User: What surface does this nanobody cover on its target, Protein FAM136A from Nannochloropsis gaditana?

Target: MTDPQARLQAAVTTCMDKLDRAYIRKLSKNAYSCMAACHDHSSYTSQDVQQCVGACSTGLQEINALISNELQYFQNRLQRCQQSCEDEVRDTQAKAGGGKPDPSQQAKLQGIYDKCVGKCVDTHLPLVNAMEAKLAGECKKRL

Starting nanobody: DVQLQASGGGSVQAGGSLRLSCVASQNIVKDYFMGWYRQVPGSQRERVALIVGKDIVYAGSVEGRFTISRDNAKNSIYLQMNNLKPEDSAVYYCRAFGLSSYWGQGTQVTVSS

Predicted starting complex, target first:
Amino acid sequence: MTDPQARLQAAVTTCMDKLDRAYIRKLSKNAYSCMAACHDHSSYTSQDVQQCVGACSTGLQEINALISNELQYFQNRLQRCQQSCEDEVRDTQAKAGGGKPDPSQQAKLQGIYDKCVGKCVDTHLPLVNAMEAKLAGECKKRL
Amino acid sequence: DVQLQASGGGSVQAGGSLRLSCVASQNIVKDYFMGWYRQVPGSQRERVALIVGKDIVYAGSVEGRFTISRDNAKNSIYLQMNNLKPEDSAVYYCRAFGLSSYWGQGTQVTVSS
């Protein structure tokens, strides 16, 4: 059984790699081609060239912002889930009388936390697929 | 319990450069999503740069000027800030997040005209 944090990071990394290979590299190539073409107009002033260049990257910048927002939304979901796991550990410790746990009780509390966090990952891995589909759709709109 | 120690802030003239560092107290930088955020008093924290696996996402306002990097052996991330502008003045925070979320204490960057 792979570490829950590592499983989560691998899933998100795979999602980002797929989006990069399928869409983002194409968007980047289009932006660079657009910027290069801005320099072909003999009638442009230096200011016109800079304005042209700036406009070429708008779609890519929008995609980067959407990626950031989706990752933040996803992280907020995980944080709430992880906080519930902390509450479960606190509740368990309170039932045992509270105070500083000995090594045996610390191991038990760690086991409860680890199992709870594992469930958090299980619950949120399918959301990575939804995020990928949404971001893929947004990328397609801009190709 | 994970602690993040951010450093490298300071005062610099517009057009100058600074390099921020963030060291984690435990060996987590490899396995967590890492990022830099900034905050001007009275505003919400703004995402500046994120590392997600091998992919990097920048805020549009800093793209081309800022570079985030990671050194897993030193359990650290960095933010190289070039061509600084007065609007980059803020407290900069590093963050490690995933199943848990950890914030550094922040380091002040001040860019004068």

Expert: It covers a helical surface where the target's nonpolar Val12 and Met16 lie among polar residues such as Gln5, Gln9, Asn64 and Gln75. Numbering is sequential along each chain. All structures and effects on binding here are computed, reflecting a model's assessment of the interface rather than measurements.

User: What does p.Phe33Tyr do?

Expert: Phe33, in the binder's CDR1, rests against target Gln9 and Val12. The variant is a far poorer predicted binder, so the starting design remains the running best. No reliable pose emerges; perhaps the added hydroxyl finds neither room nor a partner.

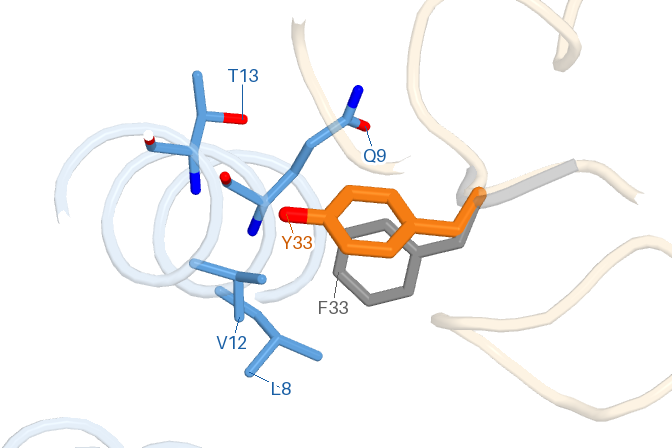
The p.Phe33Tyr swap, old side chain gray and new orange, with target Gln9 and Val12 in blue. Here and below, any dashes link polar atoms that lie close in one sampled model; the discussion ignores those that don't recur across predictions.

User: And p.Val57Ile/p.Tyr58Leu/p.Phe97Ile?

Expert: In CDR2, Val57 contacts target Asn64 and Tyr58 grazes it, while CDR3's Phe97 meets target Gln75. This variant scores above the start and becomes the running best. Ile57 additionally reaches target Ile67, Leu58 forms a backbone hydrogen bond to Asn64, and Ile97 stays against Gln75. Extra nonpolar packing may help, though no swap is isolated.

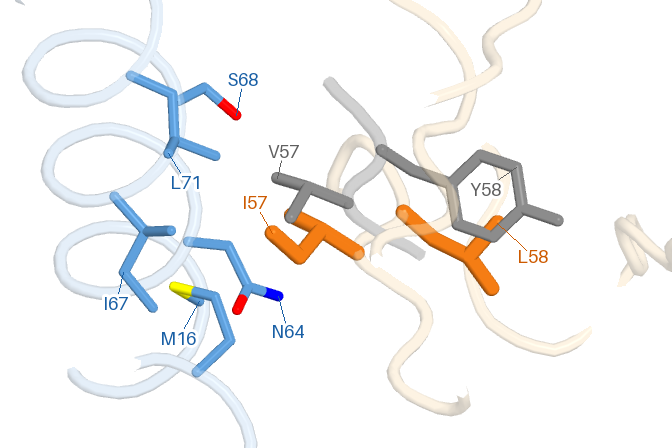
The p.Val57Ile/p.Tyr58Leu swaps with target Asn64 and Ile67.

User: What about p.Leu99Asp?

Expert: Leu99 in CDR3 nestles among target Pro4, Gln5, Leu8 and Val121, with a backbone hydrogen bond to Gln5. The modelled interaction gets much weaker, and leucine stays. The variant cannot be placed confidently, probably because burying a charge in this largely nonpolar patch is costly.

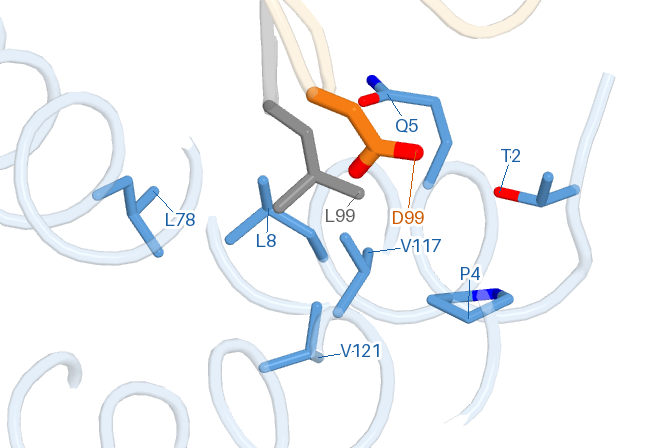
The p.Leu99Asp swap with target Pro4, Leu8 and Val121.

User: How does p.Gly53Leu fare?

Expert: CDR2's Gly53 only brushes target Thr13. The variant scores far below the running best and is dropped. There is no dependable pose to inspect, but leucine may crowd the helix or disturb a turn that needs glycine.

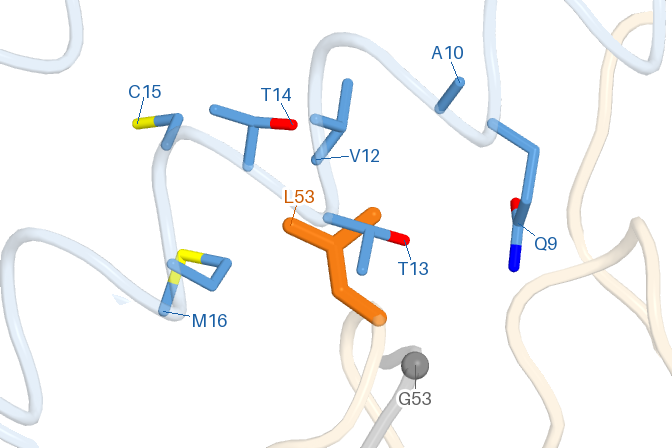
The p.Gly53Leu swap with target Gln9, Thr13 and Met16.

User: And p.Leu50Ile?

Expert: Leu50 in CDR2 has marginal contact with target Leu71. Predicted binding is about the same, so leucine remains. Ile50 has no consistent partner and binder Leu58 loses its hydrogen bond to target Asn64, suggesting neither contact is decisive.

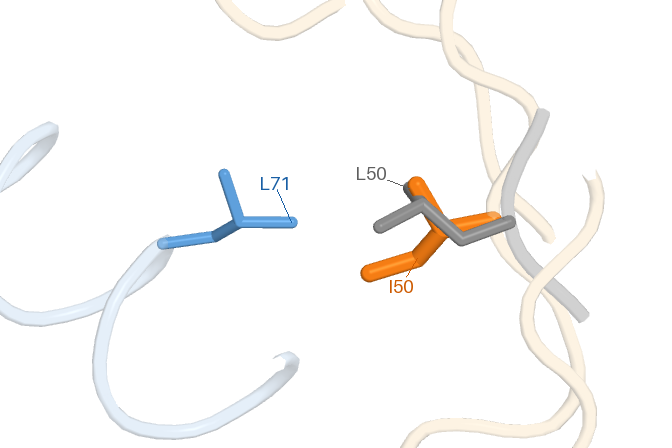
The p.Leu50Ile swap with target Leu71.

User: What happens with p.Ile57Leu?

Expert: Binder Ile57 lies against target Asn64 and Ile67. The variant is a poorer predicted binder and is set aside. Leu57 keeps only Ile67, while binder Asp55 loses its packing against target Met16 and its hydrogen bond to the backbone of target Asp17. Isoleucine's branching may seat the loop better.

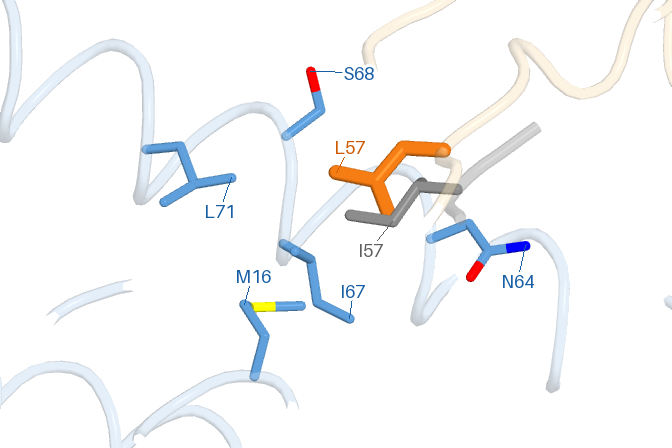
The p.Ile57Leu swap with target Met16, Asn64 and Ile67.

User: And p.Arg95His?

Expert: In the running best, CDR3's Arg95 just reaches target Gln72. The modelled interaction gets weaker, so arginine stays. His95 makes no lasting target contact, though losing so faint a touch hardly explains the result.

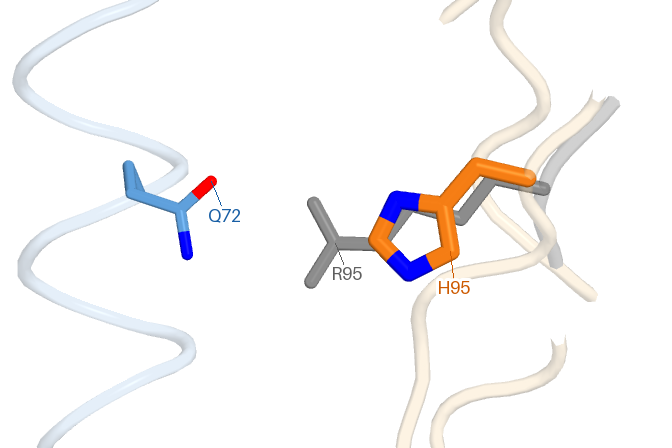
The p.Arg95His swap with target Gln72.

User: What does p.Asp55Phe do?

Expert: CDR2's Asp55 contacts target Met16 and hydrogen-bonds to the backbone of target Asp17, but sits near the negative charges of both Asp17 and Asp20. The variant is a better predicted binder and becomes the running best. Phe55 spreads across target Met16, Asp20, Ile24 and Ile67. Elsewhere, binder Asp31 gains contact with target Ala6, and binder Leu58 loses its hydrogen bond. Less repulsion and wider nonpolar packing probably both contribute.

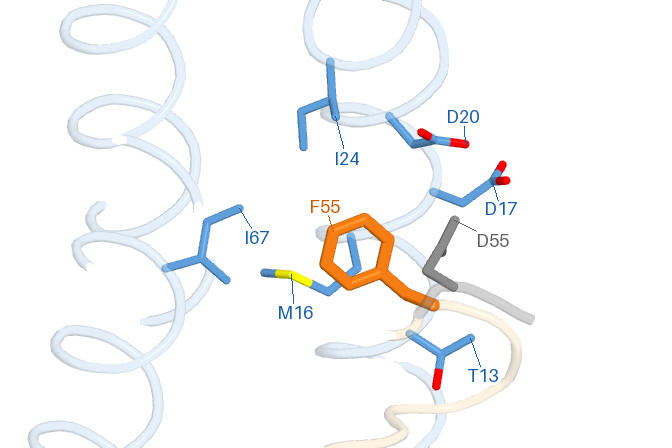
The p.Asp55Phe swap with target Met16, Asp20, Ile24 and Ile67.

User: How about p.Ile97His?

Expert: Ile97 in CDR3 leans on target Gln75. The variant scores about level with the running best, which is retained. Histidine makes the same contact, suggesting it does not require an aliphatic side chain.

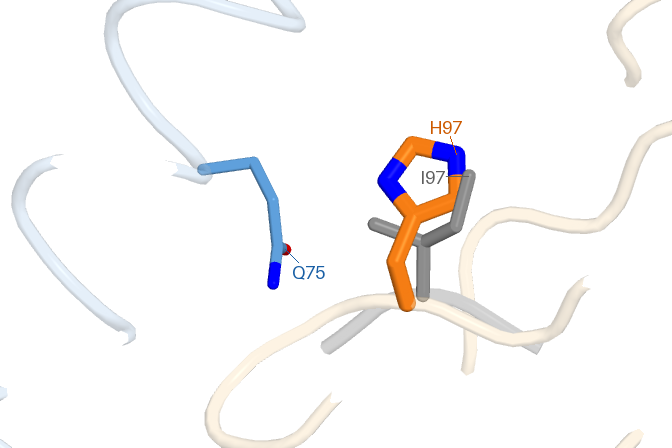
The p.Ile97His swap with target Gln75.

User: And p.Phe33Ile/p.Lys54Gln?

Expert: Binder Phe33 meets target Gln9 and Val12, while CDR2's Lys54 now has no stable partner. The modelled interaction gets stronger, and both swaps carry forward. Ile33 only skims target Gln9, Val12, Leu71 and Gln75, and Gln54 remains unengaged. Binder Val52 gains packing against Val12, while binder Gly98 loses a backbone hydrogen bond to Gln75. The loops may settle differently, but neither swap can be credited alone.

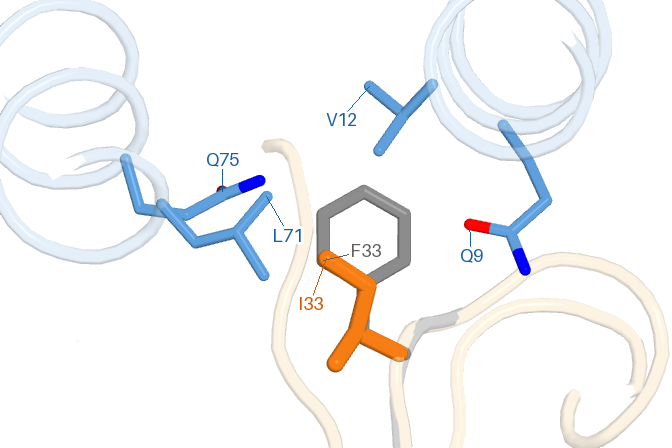
The p.Phe33Ile swap with target Gln9, Val12, Leu71 and Gln75.

User: What about p.Asp31Leu/p.Gly98Leu/p.Ser101Ile?

Expert: CDR1's Asp31 contacts target Ala6, makes a backbone hydrogen bond to target Gln5, and lies near the like-charged target Asp3. In CDR3, Gly98 grazes target Gln5, Gln75 and Gln79, and Ser101 grazes Gln79. This variant scores far below the running best and is discarded.

Leu98 packs against target Val12, Phe74, Gln75 and Leu78, and Ile101 against Gln79, but Leu31 merely brushes target Gln9. The pose shifts: despite other gains, binder Tyr32 loses its Gln5 packing and Gln9 hydrogen bond, and binder Val52 leaves Val12. The added bulk plausibly displaces more useful contacts.

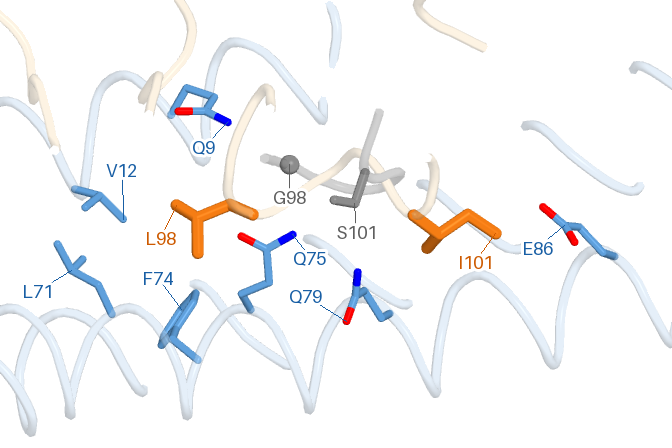
The p.Gly98Leu/p.Ser101Ile swaps with target Val12, Phe74, Gln75 and Gln79.

User: And p.Ser100Arg?

Expert: Ser100 in CDR3 lightly touches target Gln79 and Gln82. The variant scores above the running best and replaces it. Arg100 lies along Gln82, forms a salt bridge with target Glu86 and hydrogen-bonds to target Tyr113. Its length and positive charge likely engage partners beyond serine's reach.

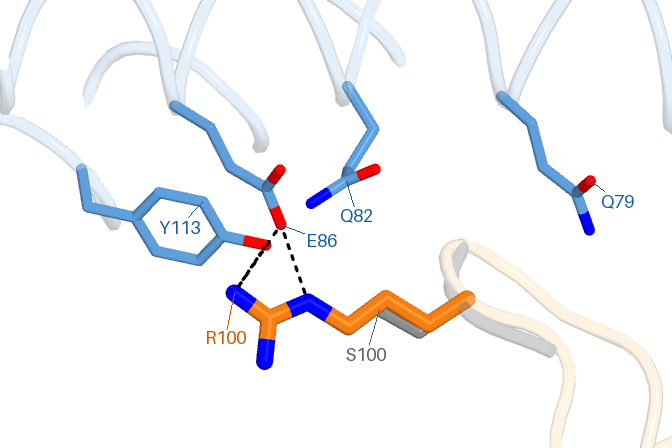
The p.Ser100Arg swap with target Gln82, Glu86 and Tyr113.

User: How does p.Gly53Ala/p.Phe55Leu fare?

Expert: In CDR2, Gly53 skims target Gln9 and Thr13, and Phe55 covers target Met16, Asp20, Ile24 and Ile67. The result is a much poorer predicted binder, so neither swap is kept. Ala53 presses on Thr13, and Leu55 retains only Met16 and Ile24. Binder Tyr32 loses its Gln9 hydrogen bond, and binder Val52 its contact with target Val12. Crowding at 53, reduced coverage at 55, or both could be responsible.

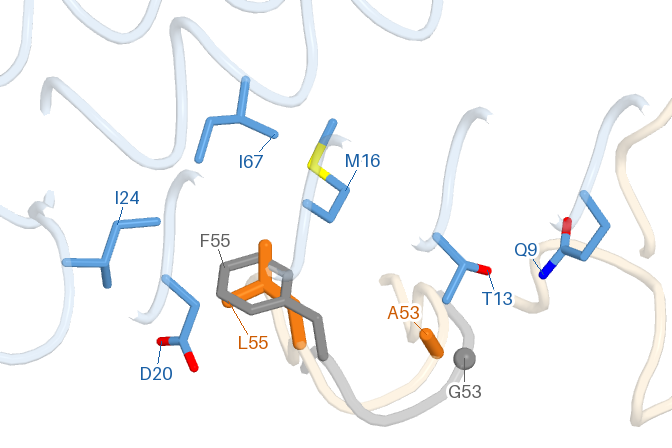
The p.Gly53Ala/p.Phe55Leu swaps with target Thr13, Met16 and Ile24.

User: What does p.Ile97Thr do?

Expert: Binder Ile97 still rests on target Gln75. The modelled interaction is essentially unchanged, and isoleucine stays. Threonine preserves the contact, again suggesting a tolerant position.

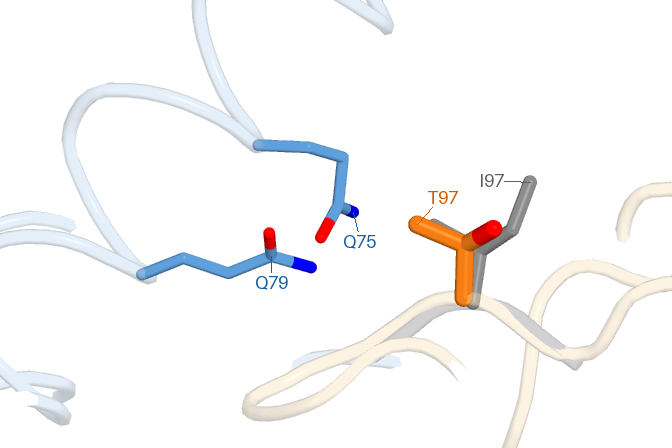
The p.Ile97Thr swap with target Gln75 and Gln79.

User: And p.Val52Ser/p.Ile57Glu/p.Leu58Ser?

Expert: Within CDR2, Val52 contacts target Val12 and Met16, Ile57 contacts target Asn64 and Ile67, and Leu58 grazes Asn64. The variant scores below the running best and is not retained. Ser52 hydrogen-bonds to target Gln9, Glu57 keeps Asn64 and hydrogen-bonds to target Ser68, and Ser58 has no regular partner. Contacts appear at target Gln72 and Gln75, but binder Phe55 loses target Asp20 and Ile24. The new polar bonds apparently cannot repay the lost nonpolar packing.

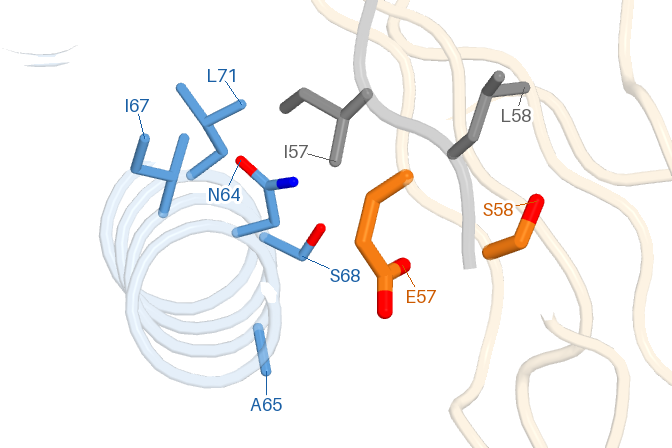
The p.Ile57Glu/p.Leu58Ser swaps with target Asn64, Ile67 and Ser68.

User: Which design is best overall?

Expert: The one carrying p.Phe33Ile/p.Lys54Gln/p.Asp55Phe/p.Val57Ile/p.Tyr58Leu/p.Phe97Ile/p.Ser100Arg, a far better predicted binder than the start, with a confidently modelled interface.

Its sequence: DVQLQASGGGSVQAGGSLRLSCVASQNIVKDYIMGWYRQVPGSQRERVALIVGQFIILAGSVEGRFTISRDNAKNSIYLQMNNLKPEDSAVYYCRAIGLRSYWGQGTQVTVSS

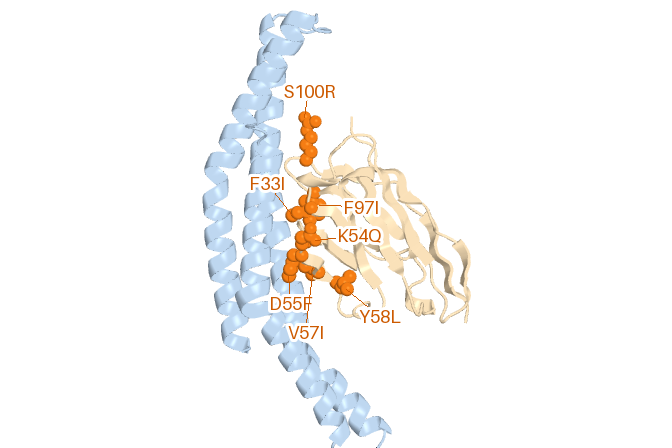
The final complex, target pale blue and binder pale orange, with changed side chains as orange spheres.

User: What does this target want from a binder?

Expert: The predictions favor nonpolar packing at two patches. In CDR2, Val52, aromatic Phe55 and branched Ile57 cover target Val12, Met16, Ile24 and Ile67. In CDR3, Leu99 sits among target Pro4, Leu78 and Val121. Beside it, a long, positive side chain at binder position 100 reaches target Glu86 and Tyr113. Backbone hydrogen bonds from binder Asp31, Tyr32 and Leu99 engage target Gln5 and Gln9.

On the binder, the predictions also favor keeping Gly53 and Arg95, while position 97 accepts isoleucine, histidine or threonine. They disfavor tyrosine at 33, leucine at 53 or 57, and aspartate at 55 or 99. Judging only from combined swaps, they also argue against adding bulk around 98 and 101 or making CDR2's nonpolar side chains polar, even when new contacts result.